# Variants of a minibinder against a Thermomonosporaceae polyketide cyclase family protein

The target is a polyketide cyclase/dehydrase/lipid transport protein from Thermomonosporaceae.

Target sequence: MLQNATFSALTAAAPDRVFRHLAIAEAWPVWMRLPTKARRAVDGAPEPDGVGAVRAIFPVREQCVAYTQDEHYAYVMLFPRPIKGYRADVRLTPKGDGTLVEWNGQGAPYIPGTGPLVRGVLSFAARVLATLLVRHAARCEPGCPAHG

Starting minibinder, 94 residues: SHLTRPQYIAMLKLEIKSLKVAIKQIKKFIKELKKEIKEAKAELKAAQGDTKEEARLRDLIDDLKLALGFNQMFKGTVEIYLKVVKHWLAVAEN

This is the structural model for those sequences.
Amino acid sequence: MLQNATFSALTAAAPDRVFRHLAIAEAWPVWMRLPTKARRAVDGAPEPDGVGAVRAIFPVREQCVAYTQDEHYAYVMLFPRPIKGYRADVRLTPKGDGTLVEWNGQGAPYIPGTGPLVRGVLSFAARVLATLLVRHAARCEPGCPAHG
Amino acid sequence: SHLTRPQYIAMLKLEIKSLKVAIKQIKKFIKELKKEIKEAKAELKAAQGDTKEEARLRDLIDDLKLALGFNQMFKGTVEIYLKVVKHWLAVAEN
Repeated sequence: MLQNATFSALTAAAPDRVFRHLAIAEAWPVWMRLPTKARRAVDGAPEPDGVGAVRAIFPVREQCVAYTQDEHYAYVMLFPRPIKGYRADVRLTPKGDGTLVEWNGQGAPYIPGTGPLVRGVLSFAARVLATLLVRHAARCEPGCPAHG
Repeated sequence: SHLTRPQYIAMLKLEIKSLKVAIKQIKKFIKELKKEIKEAKAELKAAQGDTKEEARLRDLIDDLKLALGFNQMFKGTVEIYLKVVKHWLAVAEN
């Protein structure tokens, strides 16, 4: 059974600044606070960072499946697949000079009856990722690949 | 799909080595995060009475705890994948 979890967070960063942190593969470990580096392993089209692009943060590979500039970024996990059909949708809504970030995660369990566990994992991931993103985007410095 | 069996085995062995390096890097970073949290908590205690500094330190500690939790989850994911690749290697060698 498909599980869903959503977390919302507000940031002072404008939508275009938040979106750059989602679009640019190299920015992900910076705002996520990971010690490993990332790269765009496969270009998307027509935007290199857009639909079809594969972000590699060894050993994880994730592919962009929706890309609407400054509004919506979605991706799936190609490797590894601990959750069946994992997809995340990150939607950005302008709020004054800042942004409301809505992070949705969805997926299904492999083992019947473990849906609540999957939902708990999705909820935790959405909360942590949205929170780290909004905090970093508000105070992004020139060393970040997504700064500009 | 276009690898010989020996090439596939060599690829799996390289992958295992890379995964072990990644786990070591994440473990080291987790230790650093725990140390930073401990230091920030000590600074918070010392800043008692300074409302702005207390608020800044509480936010820093929250950020570090989120980073720690995510890194622990990431390490667990890599460790599971390492077990899977080791299984694939064992199958390929038999």

The binder meets the target with two helices. Helix 1 lies against target loop residues F58 and P59 and, farther along, R33 and P35. Helix 2 covers a hydrophobic patch that includes target M32, L34, F124, V128, L129 and L132, and reaches the basic pair R135 and R139.

All structures and binding effects described here are predicted by computation, and none is measured in a laboratory. Each mutant is built on the baseline, the best design so far, and compared with it. Edited positions always belong to the binder.

## The arginine pair and the F58 loop

The first mutant has D to I at position 62 in helix 2, where the aspartate only grazes target R135. The edit is predicted to strengthen binding and enters the baseline. I62 rests against R135, and binder D59 gains salt bridges to target R135 and R139 and a backbone hydrogen bond to R135. Removing an acid close to binder D59 and D63 may let the arginines settle into a better arrangement.

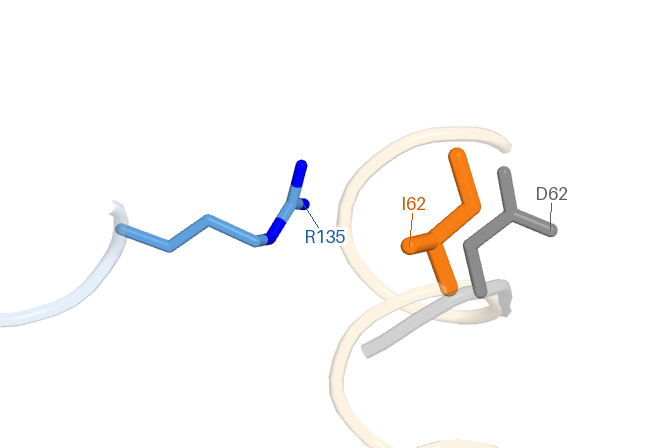
D to I at position 62 beside target R135, with the old side chain gray, the new one orange and target residues blue. Throughout, dashed lines are the polar contacts of just the one model drawn; the text counts only contacts that most of the models share.

Two edits come together in helix 1, S to K at position 18 and A to S at position 22, where both original residues touch target F58. The result is a predicted gain, and both edits are carried forward. K18 and S22 touch the same ring, so the contacts do not explain the gain, and neither edit can be credited alone.

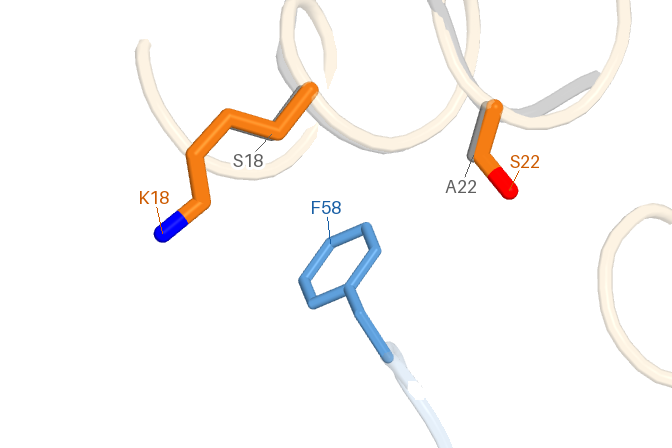
S to K at position 18 and A to S at position 22, with target F58.

The next mutant combines K to Q at position 18 with D to S at position 59. K18 lies against target F58, and D59 pairs with target R135 and R139. Predicted binding is about the same, and the baseline stands. Q18 keeps the ring contact, while S59 hydrogen-bonds to R135, which may offset the lost salt bridges.

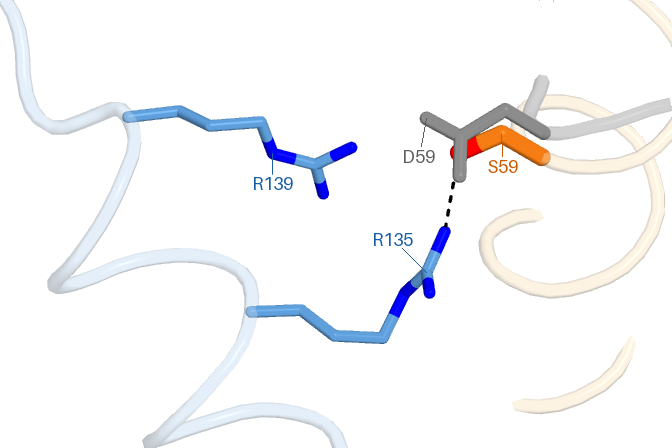
D to S at position 59, with target R135 and R139.

## The hydrophobic patch and its flanks

D to Q at position 63 is paired with F to I at position 70. D63 forms salt bridges with target R135 and R139, and F70 sits among target M32, L34, V128 and L129. The mutant is level with the baseline by the score and is set aside. Q63 makes only marginal contact, while I70 exchanges L34 for target L132 and binder F74 reaches target T36. An aliphatic group apparently can serve in this patch, though the two edits could mask each other.

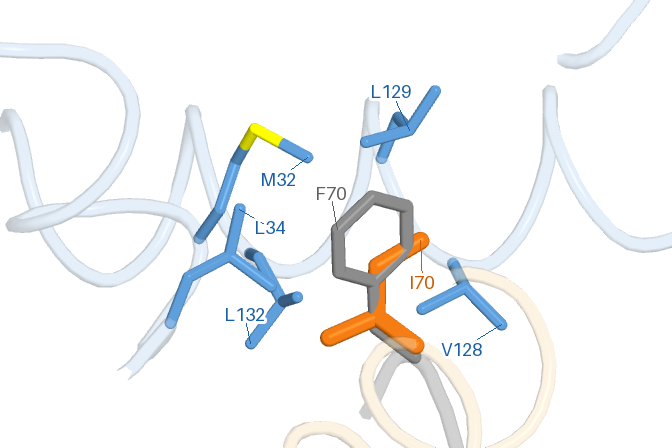
F to I at position 70, with target M32, L34, V128, L129 and L132.

M to D at position 73 replaces a side chain that lies across target F124 and A125. This mutant is predicted to bind worse. D73 holds no stable contact, and neighboring binder F74 moves from target V60 to P59. A short, charged group is probably a poor substitute for methionine on this nonpolar surface.

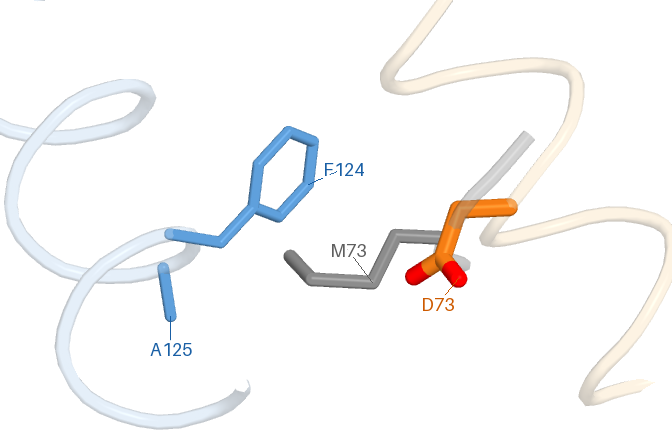
M to D at position 73, with target F124 and A125.

Another mutant carries L to V at position 19 and D to S at position 59. L19 touches target F58 and P59, and D59 bridges the arginine pair. The combination is computed to be neutral and is not kept. V19 retains only F58, S59 again hydrogen-bonds to R135, and binder T77 picks up target P82. These small losses and additions may balance.

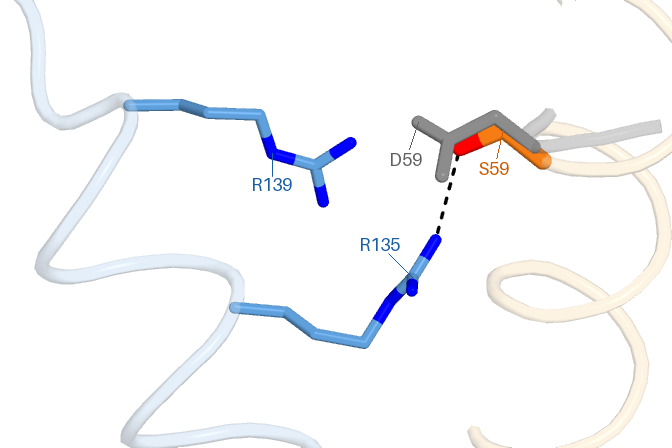
D to S at position 59, shown against target R135 and R139.

E to I at position 15 accompanies D to W at position 63. In the baseline, E15 leans on target F58 and D63 pairs with target R135 and R139. The outcome is a large predicted loss. I15 scarcely reaches F58, and W63 lies against target R33, L132 and R135 with no salt bridges. Binder S22 and Q25 lose target F58 and P35, respectively, and D59 loses its backbone hydrogen bond. Since the Q63 mutant tolerates losing the salt bridges, tryptophan's bulk is a likelier cause than the missing charge, but I15 may also contribute.

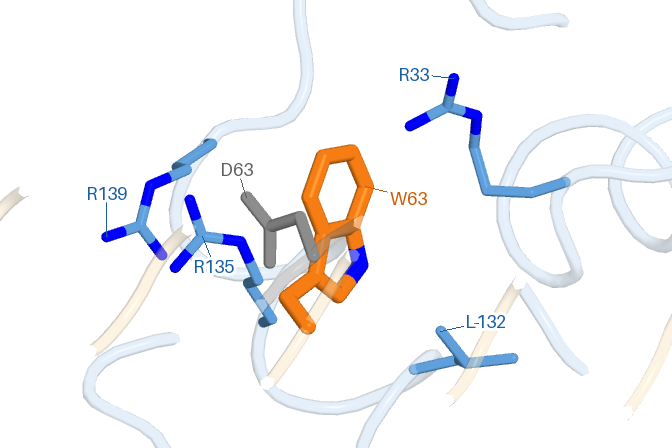
D to W at position 63, with target R33, L132, R135 and R139.

## The middle of helix 2

I to Q at position 62 puts a polar side chain where isoleucine meets target R135. Predicted binding hardly changes, so I62 stays. Q62 also rests on R135 and adds a hydrogen bond to it. Isoleucine and glutamine are both uncharged and both reach the arginine, which may be what separates them from the original aspartate.

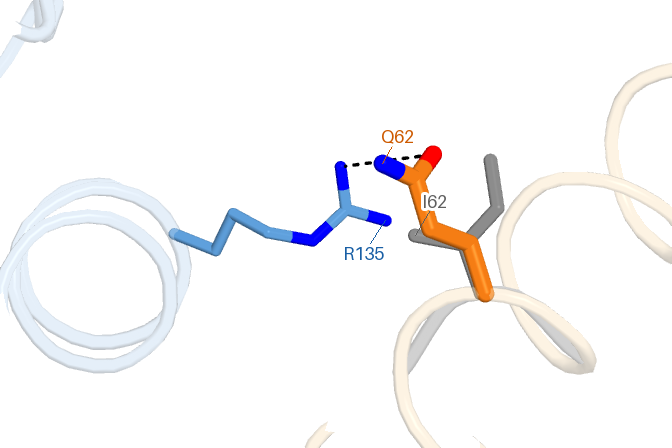
I to Q at position 62, with target R135.

G to L at position 69 adds a side chain where glycine only brushes target F124. The score shows no clear difference, and the baseline is retained. L69 does make contact with F124, but this extra nonpolar contact appears to add little.

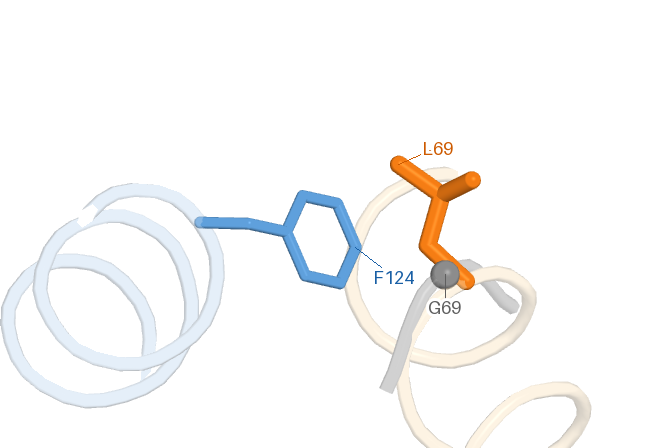
G to L at position 69, with target F124.

A to R at position 67 replaces a methyl group that sits against target R33. The edit is computed to be unfavorable. R67 touches R33 and target L132, bringing its positive charge close to that of R33. Repulsion, crowding or both could account for the loss.

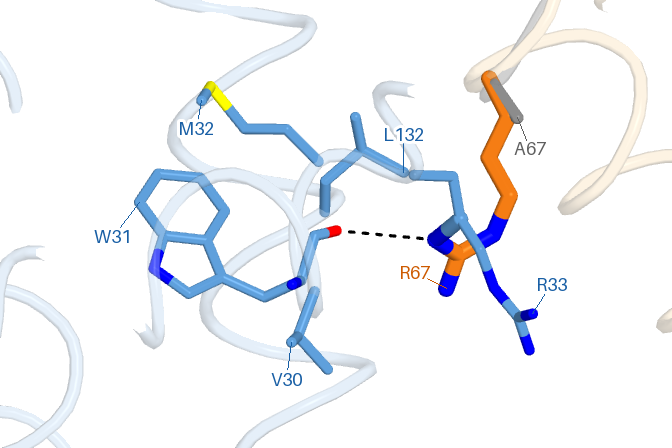
A to R at position 67, with target V30, W31, M32, R33 and L132.

L to D at position 66 changes a residue that contacts target T131 and L132. The mutant is predicted to bind about as well as the baseline, which keeps L66. D66 still touches L132 and forms a salt bridge with target R127. Unlike D73, this aspartate finds a charged partner, which may repay the lost hydrophobic contact.

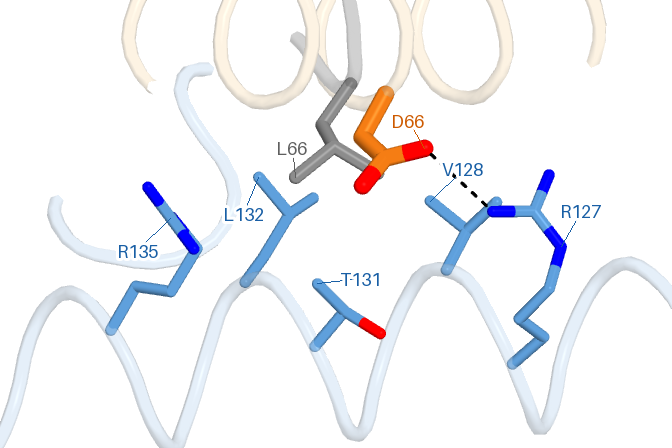
L to D at position 66, with target R127, V128, T131, L132 and R135.

## The target loops and the basic edge

In helix 1, S to Y at position 22 is combined with I to W at position 26. S22 contacts target F58, while I26 is only just in reach of target P35. The pair is predicted to weaken binding greatly. Y22 touches target T36 and F58 and hydrogen-bonds to the F58 backbone, W26 covers target L34, P35 and T36, and binder L19 loses target P59. Despite the added contacts, two large rings may keep the helix from seating well. Their separate effects are unresolved.

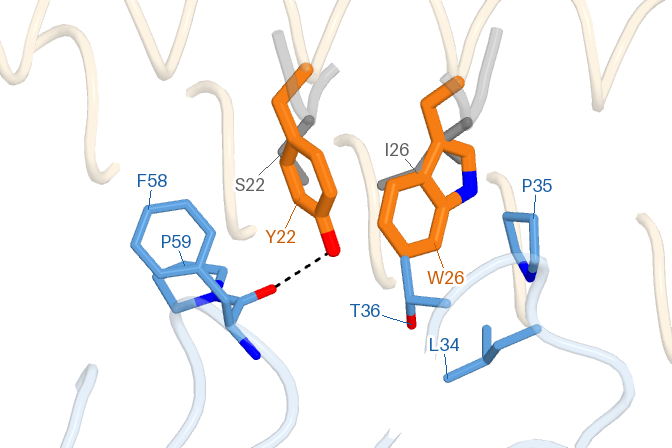
S to Y at position 22 and I to W at position 26, with target L34, P35, T36, F58 and P59.

K to Q at position 18 returns, now with D to G at position 59. The old residues contact target F58 and the arginine pair, respectively. This mutant is inferior by the score. Q18 keeps F58, G59 keeps only the backbone hydrogen bond to R135, and binder F74 loses target V60. The neutral mutant with Q18 and S59 differs only at position 59, which points to glycine. It has no side chain to offer R135 and may also destabilize the helix.

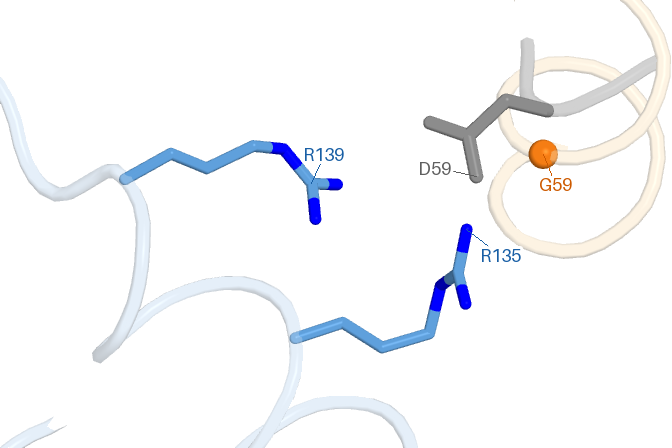
D to G at position 59, with target R135 and R139.

## Around target R33 and P35

I to F at position 26 enlarges the residue that skims target P35. No appreciable change in binding is predicted, and I26 remains. F26 spreads over target L34, P35 and T36, but binder S22 loses target F58 and binder Q25 loses P35. The ring seems to trade one set of contacts for another.

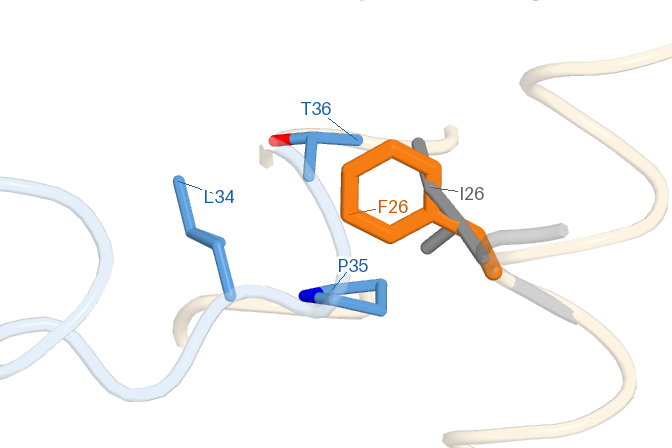
I to F at position 26, with target L34, P35 and T36.

L to Y at position 64 alters a residue in slight contact with target R33. The edit is computed to be neutral and is not retained. Y64 has no persistent target contact, suggesting that this position contributes little to the interface.

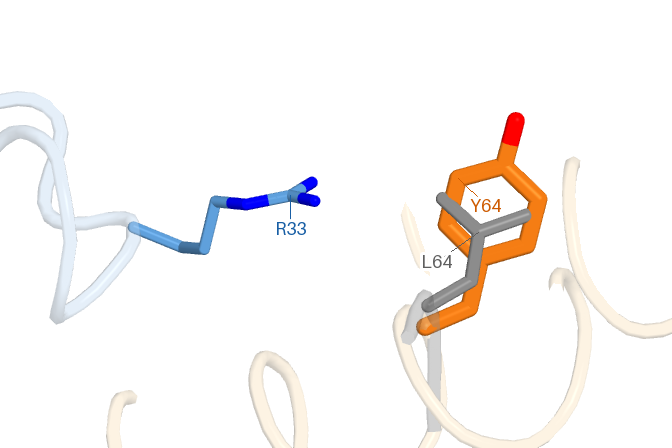
L to Y at position 64, with target R33.

A to E at position 67 places an acid where alanine meets target R33. The mutant is predicted to bind far worse. E67 forms a salt bridge with R33, yet binder S22 loses target F58 and binder D59 loses its backbone hydrogen bond to target R135. Long side chains of either charge are unfavorable here, so limited space is the likely common cause.

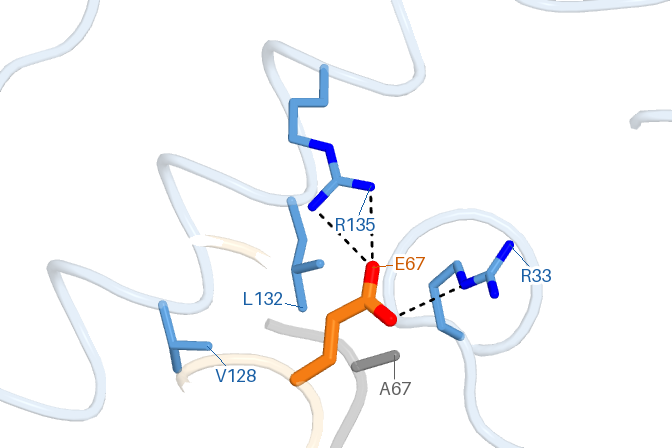
A to E at position 67, with target R33, V128, L132 and R135.

E to R at position 36 reverses the charge of a helix 1 residue that lightly touches target R33. The result is a large predicted gain, and the mutant becomes the baseline. R36 lies against target P35, and the binder shifts so that its E15, K18 and L19 move from target F58 to F79. Charge pairing would not favor arginine near R33, so the benefit more likely comes from the new seating of the helix.

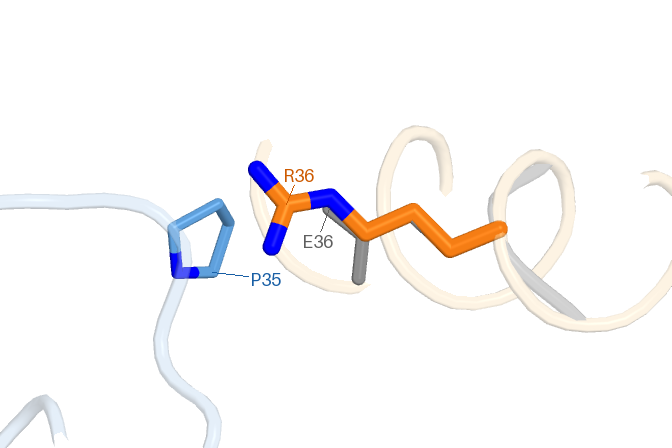
E to R at position 36 with target P35, the old binder overlaid on the new pose.

## The whole interface

The best design carries S to K at position 18, A to S at position 22, E to R at position 36 and D to I at position 62. It is far superior to the start by the score, and its interface is predicted with confidence.

Final sequence: SHLTRPQYIAMLKLEIKKLKVSIKQIKKFIKELKKRIKEAKAELKAAQGDTKEEARLRDLIIDLKLALGFNQMFKGTVEIYLKVVKHWLAVAEN

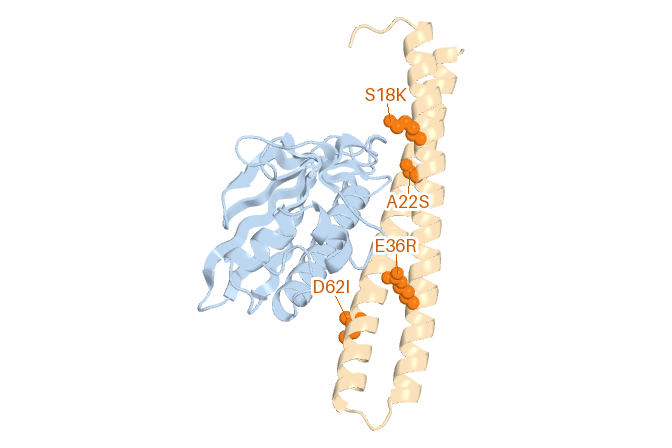
The final complex, with the target pale blue, the binder pale orange and side chains that differ from the start as orange spheres.

The predictions favor a nonpolar face on helix 2. Binder L66, F70 and M73 cover the target helix from V121 to L132, while F74, V78, Y81, V84 and W88 extend the contact toward target M77, P82 and Y110. Position 73 favors methionine over an acid, whereas position 66 accepts an acid that can reach target R127. Near target R135 and R139, the favored residues are aspartate or serine at 59 and uncharged isoleucine or glutamine at 62, with D63 supplying salt bridges that appear dispensable.

On helix 1, the predictions favor arginine at 36 against target P35, together with the K18 and S22 pair, in a pose that sets positions 15, 18 and 19 on target F79. Position 67 is best kept small. The changes to avoid are long charged residues at 67, aspartate at 73, glycine at 59, and the combinations of Y22 with W26 and I15 with W63.